# Reshaping a nanobody against a DinB superfamily protein

A lone methionine, set in a helix among leucines, phenylalanines and acidic residues, marks the site considered here on a DinB superfamily protein from Thalassoglobus. The binder is a nanobody. Every structure and outcome below reflects how a computer model sees the interface, and none comes from an experiment.

Target sequence, possibly one domain of the protein: MDSTITAFRFTLSYAKDLVHDIDDADMAQMPHPGMNHPAWILGHLALGADFVSLLLGGELETDEQWMKTYGPGSQPIDDRSAYASKAELLSLMDQLYERAEKIASAATEEQLAGPNQTPFLVEQFPTVGDLLIHLLTTHPASHLGQLSAWRRCVGKKSVLGV

Starting nanobody: QVKLQESGGGLVQPGESLTLSCAVSVRNFSKTSVGWYRQAPGKQREMVASIFLFDYINYLDSVKGRFTVSRDNTKNTVKLQMNSLKPEDTAIYYCNAVRYGGGGPQRYWGQGTQVTVSS

Predicted starting complex, target first:
Amino acid sequence: MDSTITAFRFTLSYAKDLVHDIDDADMAQMPHPGMNHPAWILGHLALGADFVSLLLGGELETDEQWMKTYGPGSQPIDDRSAYASKAELLSLMDQLYERAEKIASAATEEQLAGPNQTPFLVEQFPTVGDLLIHLLTTHPASHLGQLSAWRRCVGKKSVLGV
Amino acid sequence: QVKLQESGGGLVQPGESLTLSCAVSVRNFSKTSVGWYRQAPGKQREMVASIFLFDYINYLDSVKGRFTVSRDNTKNTVKLQMNSLKPEDTAIYYCNAVRYGGGGPQRYWGQGTQVTVSS
Repeated sequence: MDSTITAFRFTLSYAKDLVHDIDDADMAQMPHPGMNHPAWILGHLALGADFVSLLLGGELETDEQWMKTYGPGSQPIDDRSAYASKAELLSLMDQLYERAEKIASAATEEQLAGPNQTPFLVEQFPTVGDLLIHLLTTHPASHLGQLSAWRRCVGKKSVLGV
Repeated sequence: QVKLQESGGGLVQPGESLTLSCAVSVRNFSKTSVGWYRQAPGKQREMVASIFLFDYINYLDSVKGRFTVSRDNTKNTVKLQMNSLKPEDTAIYYCNAVRYGGGGPQRYWGQGTQVTVSS
């Protein structure tokens, strides 16, 4: 779990670096139809952190509208007004990542061995532990890869030189 | 205490409809994920329909367009409308609830109600 938490912290830091030079007005630009854009990605990752807390006994701090706008099955649109401000997204990510890290660091072997009690990816991640590793590492890594590709589509350089 | 009681099962002909209902006795129903599973003879139990938090609904592919799940938070009930029933839908149908918070998710089951679609 300690190395997983280290990776989770990195994904927050990397997310901030990836958006540091993106103006708030540009956060929902879609260079190609169906491409996930920075506003959606940040809100989706905030929700992912909120789900980490839910799986381990917390309650969701995001609401129904957040789930509809940023959640699984939502479709990003290029209407900037449909999405929260950059400052609000980053503030919520800070809050929810900090909470998720604390709860995940205290997770017991019994909690992690429990069955995945969500409708999400149950075949791929049959236990709480399987889903948590995904939510802490591979899920944010995948979406941050999408954000890095989005940067190149709009003429920006990569952050990590790759 | 969480208790679930199913009703509405029975014997029907192919193409007919049934409505299953489940009374859910739980302290905080609106913050509970609910749904329906089924188990045919000799088969593993499978999810048929679920309502996750904030009305996020998921269906088994083979029932999409034929079955509709709904919940009534004022009556603490979950319903499964089953249309265009097929012999393959024959199973014991179980109401299910997942309560979040309080140390982690906990899943509860009803006793089941038999649905039989004649071949």

Residues are numbered sequentially along each chain, without an antibody numbering scheme, and all mutations are in the binder.

At the start, the binder's CDR2 loop lays Phe52, Leu53, Phe54 and Tyr56 across a largely hydrophobic surface around the target's Met67. In CDR3, Tyr100, Pro105 and Arg107 meet the target's Gln117, and glycines fill positions 101 to 104. Each candidate is made from the best design so far and compared with it.

## Gly101Thr

Does Gly101Thr gain or lose predicted affinity?

Result: It loses a great deal and is discarded. The binder's Gly101 only grazes the target's Gly57 and Gly58, yet with threonine the model finds no reliable binding arrangement. Glycine may allow a backbone turn or close approach that a branched side chain prevents.

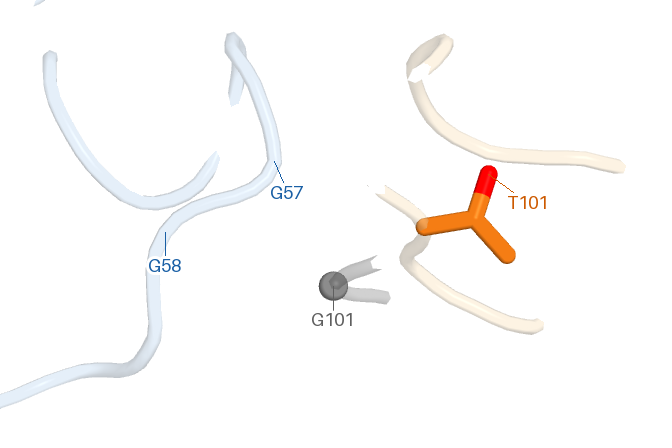
Gly101Thr beside the target's Gly57 and Gly58, with the old side chain gray, the new one orange and target residues blue. Each close-up shows one of several predicted models, with close polar atoms joined by dashes; some don't hold up in repeat predictions, and the text doesn't count them.

## Phe54Leu and Gly104Ser

Is the target expected to be bound less tightly after Phe54Leu and Gly104Ser?

Result: No, about equally tightly, and neither mutation is kept. The binder's Phe54 covers the target's Leu60, Asp63, Glu64 and Met67, while the smaller leucine retains only Glu64. Binder Leu53 shifts toward Met67, and Ser104 brushes the target's Gln111. Both mutations could be harmless, or their effects could cancel.

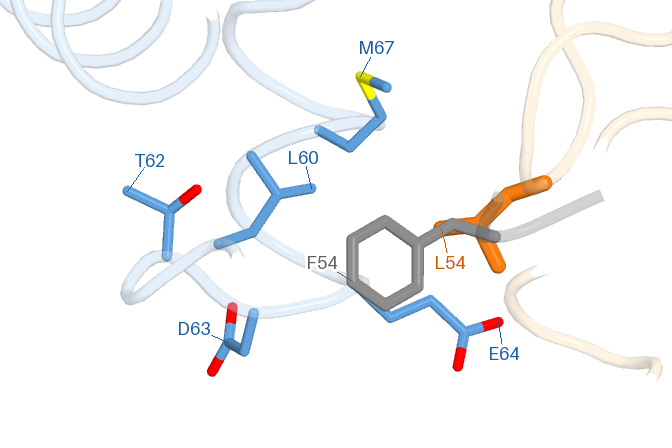
Phe54Leu with the target's Leu60, Asp63, Glu64 and Met67.

## Gly104Asp

Can you predict the consequence of Gly104Asp for target engagement?

Result: Much stronger engagement is predicted, and this becomes the best design so far. Glycine merely skims the target's Leu55, Leu56 and Gly57. Aspartate rests against the target's Gln111 and hydrogen-bonds to it, a natural pairing of carboxylate and amide. Binder Gly103 also gains a backbone hydrogen bond with target Gly57, and binder Phe52 reaches target Leu54, suggesting that the whole loop and its neighbors settle more snugly.

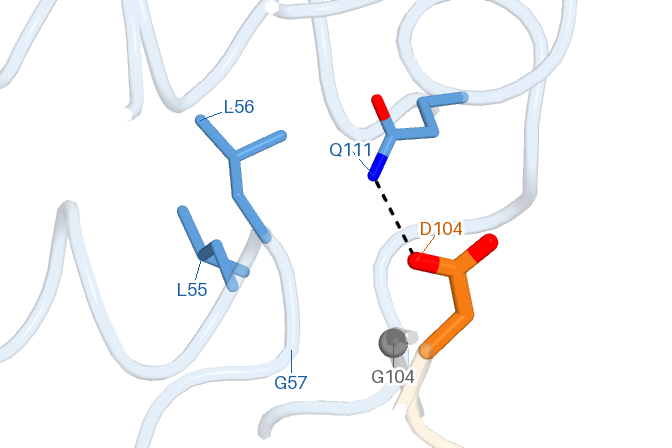
Gly104Asp with the target's Leu55, Leu56, Gly57 and Gln111.

## Gly103Ala and Arg107His

How is modelled binding affected by Gly103Ala and Arg107His?

Result: Very negatively, so both are dropped. Ala103 touches the target's Glu110 in place of the backbone bond to Gly57. The shorter His107 still hydrogen-bonds to the target's Gln117 but loses arginine's bond to that residue's backbone. The nanobody shifts, and its Phe52 leaves the target's Phe51, Leu54 and Met67. Either mutation could be responsible.

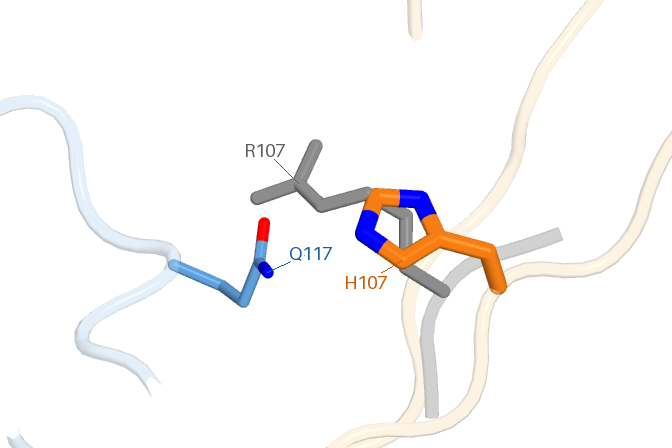
Arg107His beside the target's Gln117.

## Tyr56Phe and Gly101Arg

Do Tyr56Phe and Gly101Arg raise or lower computed affinity?

Result: They lower it sharply and are not kept. Beforehand, binder Tyr56 lies against the target's Met67, Pro72 and Phe120, and Gly101 skirts the target loop from Gly57 to Glu59. Afterward, the model cannot place the nanobody with confidence. The earlier threonine result casts suspicion on arginine, but the loss of tyrosine's hydroxyl is not tested separately.

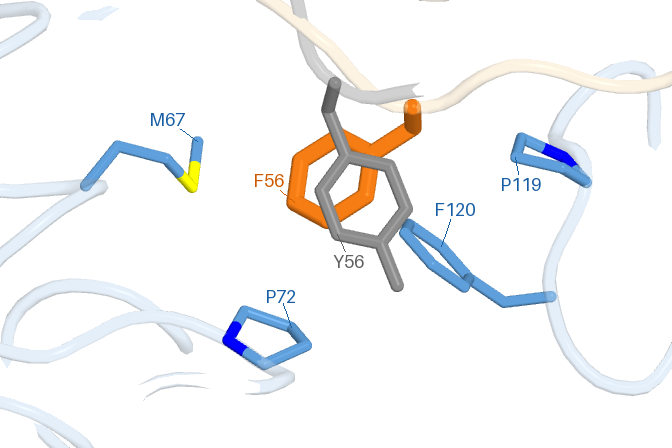
Tyr56Phe with the target's Met67, Pro72, Pro119 and Phe120.

## Ile57Thr and Asp104Gly

Will the predicted hold on the target loosen after Ile57Thr and Asp104Gly?

Result: Yes, greatly, and the pair is set aside. Binder position 57 makes no consistent contact as either isoleucine or threonine. Restoring Gly104 removes the link to the target's Gln111, along with binder Gly103's bond to target Gly57. This mirrors the gain from Gly104Asp, so the reversal is the likelier cause, although Thr57 may contribute.

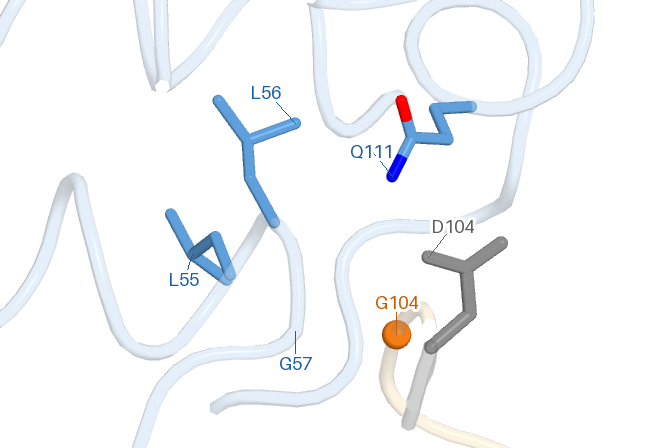
Asp104Gly with the target's Leu55, Leu56, Gly57 and Gln111.

## Tyr100Trp

What would you predict for target engagement after Tyr100Trp?

Result: Probably stronger engagement, and this becomes the best design so far. Tyrosine touches the target's Leu54 and hydrogen-bonds to the backbone of its Gln117. Tryptophan gives up that bond but spreads across Leu54, Gln117 and Thr118, while binder Val98 also comes against Gln117. The broader ring appears to outweigh both the lost bond and some loosened CDR2 packing.

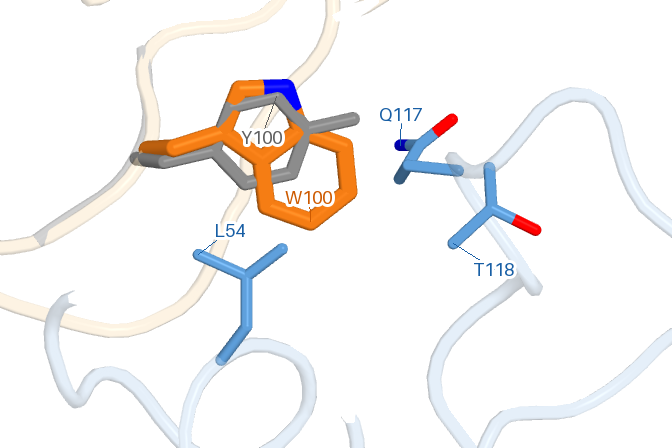
Tyr100Trp with the target's Leu54, Gln117 and Thr118.

## Trp100Gln

How does computed binding respond to Trp100Gln?

Result: It falls steeply, so tryptophan stays. Glutamine touches the target's Leu55 instead of spanning Leu54, Gln117 and Thr118. The nanobody moves, and its Gly102 and Gly103 lose their backbone bonds to target Gly57. A flexible polar side chain seems unable to brace the loop as an aromatic ring does.

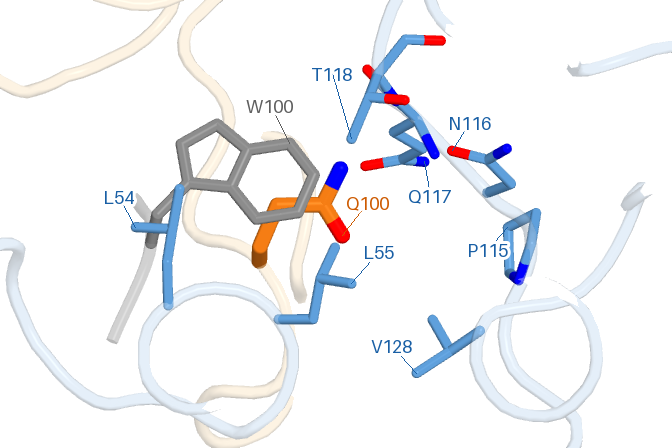
Trp100Gln near the target's Leu54, Leu55, Gln117 and Thr118, with the old binder superimposed on the new pose.

## Gly101Arg and Asp104Leu

Is affinity predicted to rise or fall with Gly101Arg and Asp104Leu?

Result: It falls a long way, and neither is retained. No dependable model of the complex emerges. Arginine adds bulk where glycine passes the target's Gly57 to Glu59, and leucine's side chain cannot hydrogen-bond to the target's Gln111 as aspartate does. Both are plausible causes, and this candidate cannot separate them.

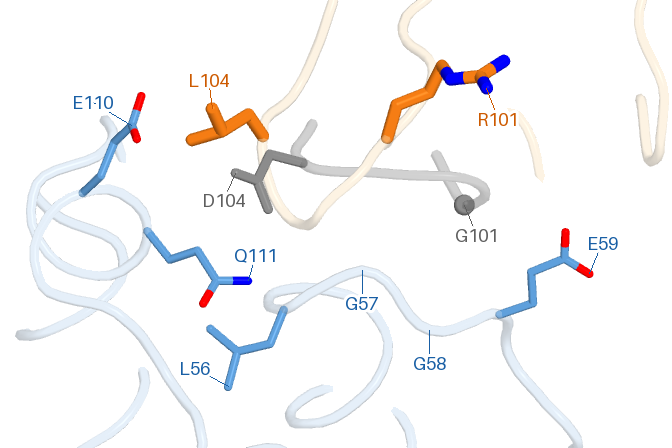
Asp104Leu and Gly101Arg near the target's Gly57, Gly58, Glu59 and Gln111.

## Asp104Ser

Should we expect the target to be held less tightly after Asp104Ser?

Result: No, about as tightly, and Asp104 remains. Serine only brushes the target's Gly57 and Gln111, without aspartate's hydrogen bond, while binder Phe54 picks up target Thr62. That bond is therefore dispensable in this design. Perhaps a small polar side chain steadies the loop once Trp100 is present, but the contacts do not settle the matter.

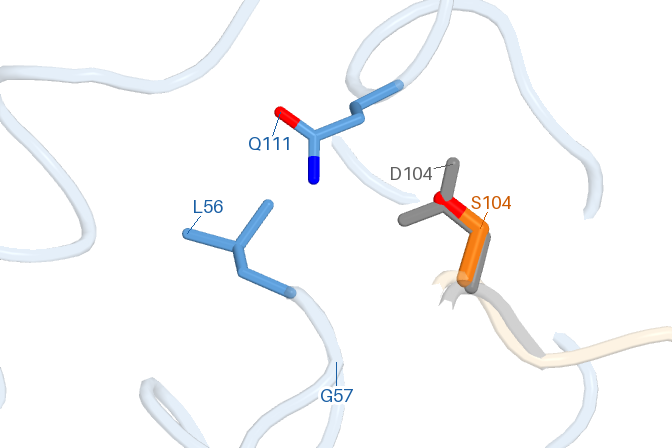
Asp104Ser with the target's Leu56, Gly57 and Gln111.

## Val98Arg

What is the likely consequence of Val98Arg for target engagement?

Result: Much weaker engagement is predicted, so valine stays. Arginine keeps valine's contact with the target's Gln117 and adds a hydrogen bond to it. However, binder Trp100 loses target Thr118, and Asp104 parts from target Gln111. The long side chain may make its new bond at the cost of displacing the rest of CDR3.

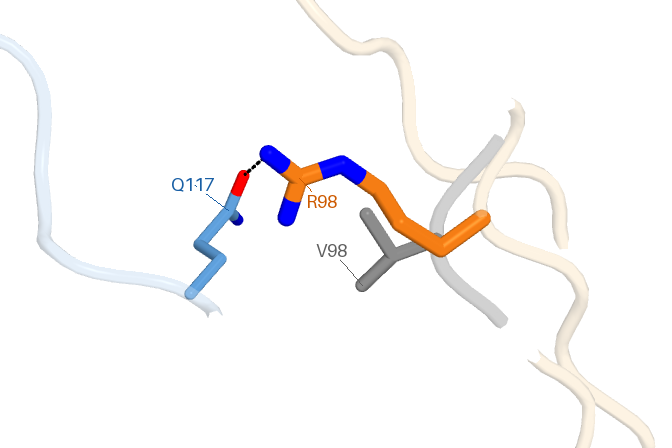
Val98Arg beside the target's Gln117.

## Gly101Leu

How is predicted binding affected by Gly101Leu?

Result: Very negatively, and the mutation is discarded. Unlike glycine, which grazes the target's Gly57 to Glu59, leucine finds no lasting partner. The salt bridge from Lys31 in the binder's CDR1 to target Glu59 disappears, as does the contact between binder Pro105 and target Leu55. As with threonine, a side chain here seems to disturb the loop's fit.

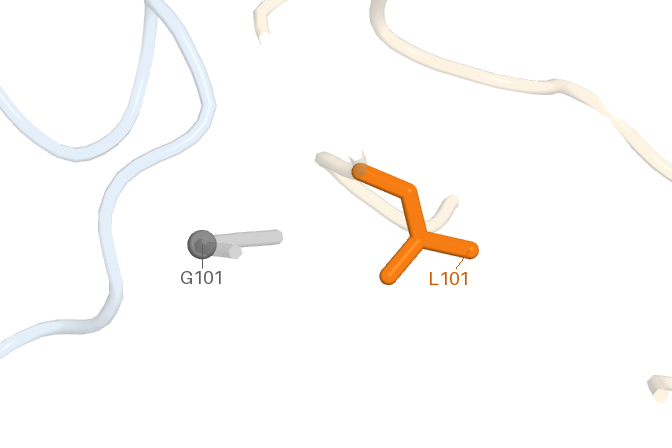
Gly101Leu with the old binder superimposed on the new pose and no target residue near enough to draw.

## Tyr56Phe and Gly103Arg

Could you say whether Tyr56Phe and Gly103Arg gain or lose modelled affinity?

Result: They lose heavily and are dropped. Phe56 preserves tyrosine's contacts with the target's Met67, Pro72 and Phe120. Arg103 trades the backbone bond with target Gly57 for one to Gln111, and binder Pro105 pulls away from target Leu55 and Gln117. The losses cluster in CDR3, which points toward Gly103Arg without proving it responsible.

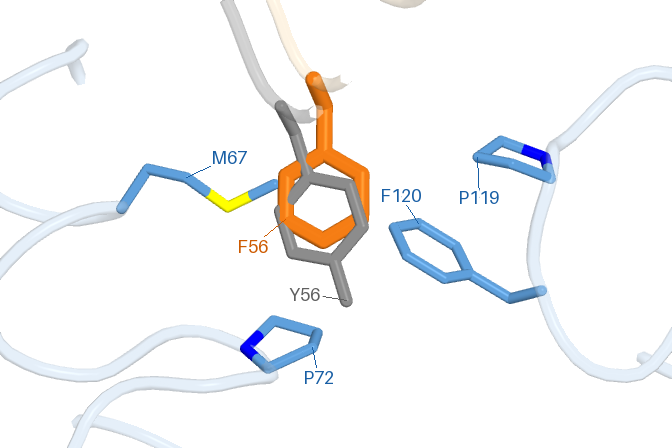
Tyr56Phe beside the target's Met67, Pro72, Pro119 and Phe120.

## Asn58Phe

Will the target be bound less tightly in the model after Asn58Phe?

Result: No, about equally tightly, and the mutation is not adopted. Asparagine just reaches the target's Pro119, whereas phenylalanine nestles against Pro119 and Phe120. Binder Tyr56 also gains a hydrogen bond to the backbone of target Pro72. The contacts do not explain why these apparently suitable additions bring no benefit.

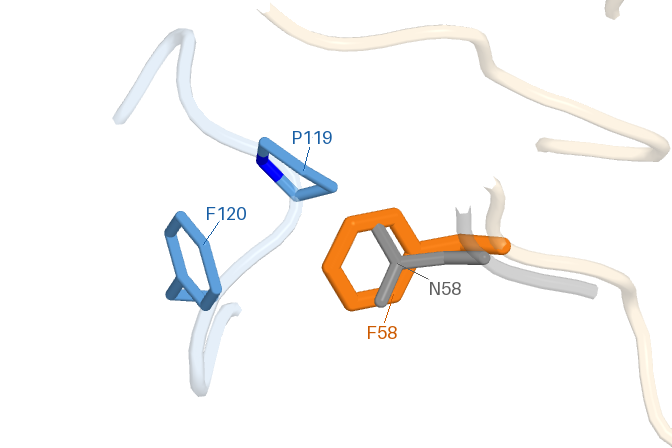
Asn58Phe with the target's Pro119 and Phe120.

## Asn58Ile and Gly102Lys

Can you predict how Asn58Ile and Gly102Lys alter target engagement?

Result: Probably little change in engagement, so neither is carried forward. Like phenylalanine, Ile58 leans on the target's Pro119 and Phe120. Lys102 loses glycine's backbone bond to target Gly57 and only skims Glu59, forming no salt bridge. Position 102 may be fairly tolerant, unless a gain at 58 masks a loss.

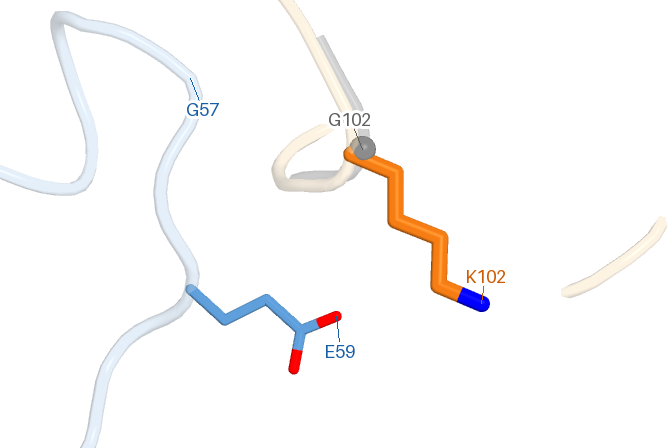
Gly102Lys with the target's Gly57 and Glu59.

## Tyr56Asn and Asn58Thr

How is computed binding affected by Tyr56Asn and Asn58Thr?

Result: Positively, and this becomes the best design so far. Asn56 keeps contact with the target's Met67, gives up the ring's packing against Pro72 and Phe120, and hydrogen-bonds to Pro72's backbone. Thr58 lightly touches target Pro119 and Phe120. Binder Ser50 now meets Pro119, and Leu53 regains target Leu60, so removing bulk may let CDR2 seat better. Neither mutation can be credited alone, and a bond to Pro72 has appeared before without any gain.

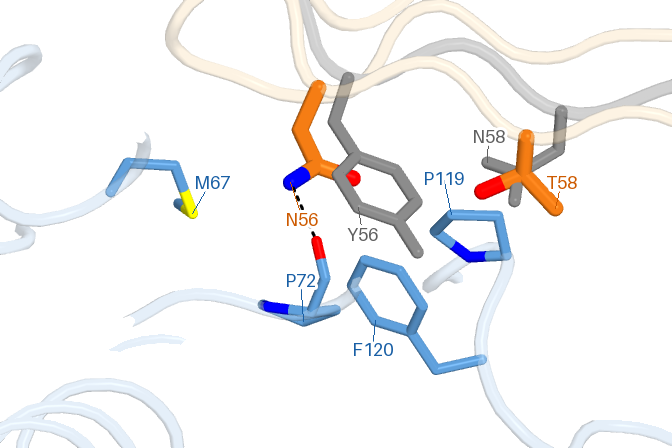
Tyr56Asn and Asn58Thr with the target's Met67, Pro72, Pro119 and Phe120.

## Phe54Asn and Trp100Lys

Do Phe54Asn and Trp100Lys gain or lose predicted affinity?

Result: They lose a great deal, and both are rejected. The model no longer settles on a credible arrangement. Binder Phe54 had covered the target's Leu60, Asp63, Glu64 and Met67, and Trp100 its Leu54, Gln117 and Thr118. Replacing both rings with polar side chains probably strips support from both loops, though their shares are unknown.

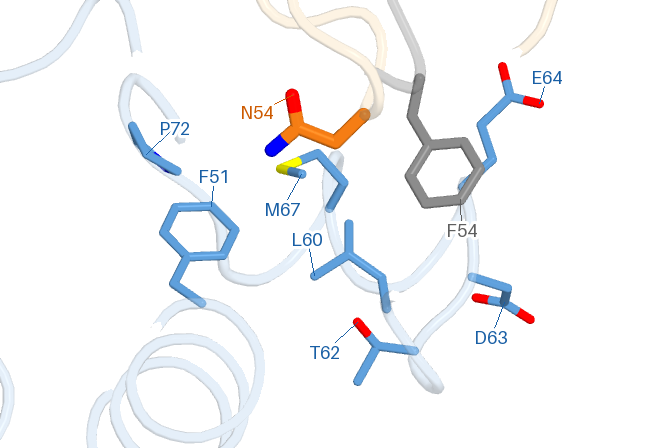
Phe54Asn near the target's Leu60, Asp63, Glu64 and Met67, with the variant superimposed on the earlier design's pose.

## What this target wants from a binder

The best design overall carries Tyr56Asn, Asn58Thr, Tyr100Trp and Gly104Asp. Its interface is confidently modelled, and it is predicted to bind far better than the starting nanobody.

Final nanobody: QVKLQESGGGLVQPGESLTLSCAVSVRNFSKTSVGWYRQAPGKQREMVASIFLFDNITYLDSVKGRFTVSRDNTKNTVKLQMNSLKPEDTAIYYCNAVRWGGGDPQRYWGQGTQVTVSS

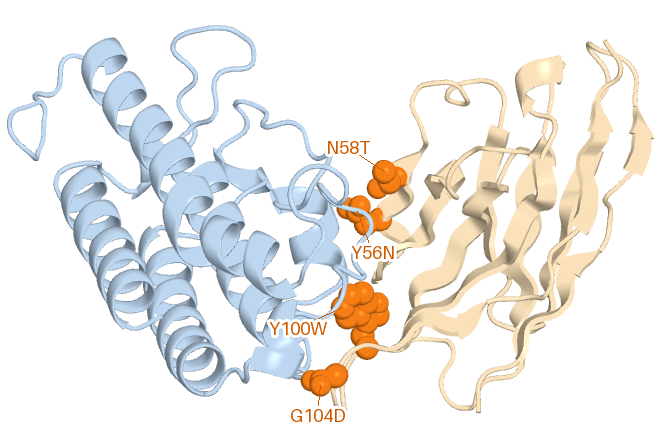
The whole final complex, with the target pale blue, the binder pale orange and side chains that differ from the start as orange spheres.

In CDR2, the predictions favor hydrophobic cover for the surface around the target's Phe51, Leu54, Leu60, Met67 and Phe120. Binder Phe52, Leu53 and Phe54 supply it, although Phe52 and Leu53 are never varied. Next to them, the small polar pair Asn56 and Thr58 is preferred, while extra hydrophobic bulk at 58 brings no evident gain. Binder Asp55 remains near the like-charged target Glu64, a possible repulsion left untested.

In CDR3, the predictions favor a broad aromatic ring at 100, with tryptophan the best tried, and a small polar residue at 104 near the target's Gln111, where aspartate and serine perform similarly alongside Trp100. Binder Val98, Pro105 and Arg107 gather around target Gln117, and Lys31 in CDR1 pairs with target Glu59. Glycine is favored at 101 and, less certainly, at 103, where the binder's backbone runs close to the target's Gly57.

The predictions argue against replacing those glycines, trading the ring at 100 for a flexible polar side chain, or putting arginine at 98. Against this target, a new contact appears worthwhile only when the surrounding loop keeps its fit.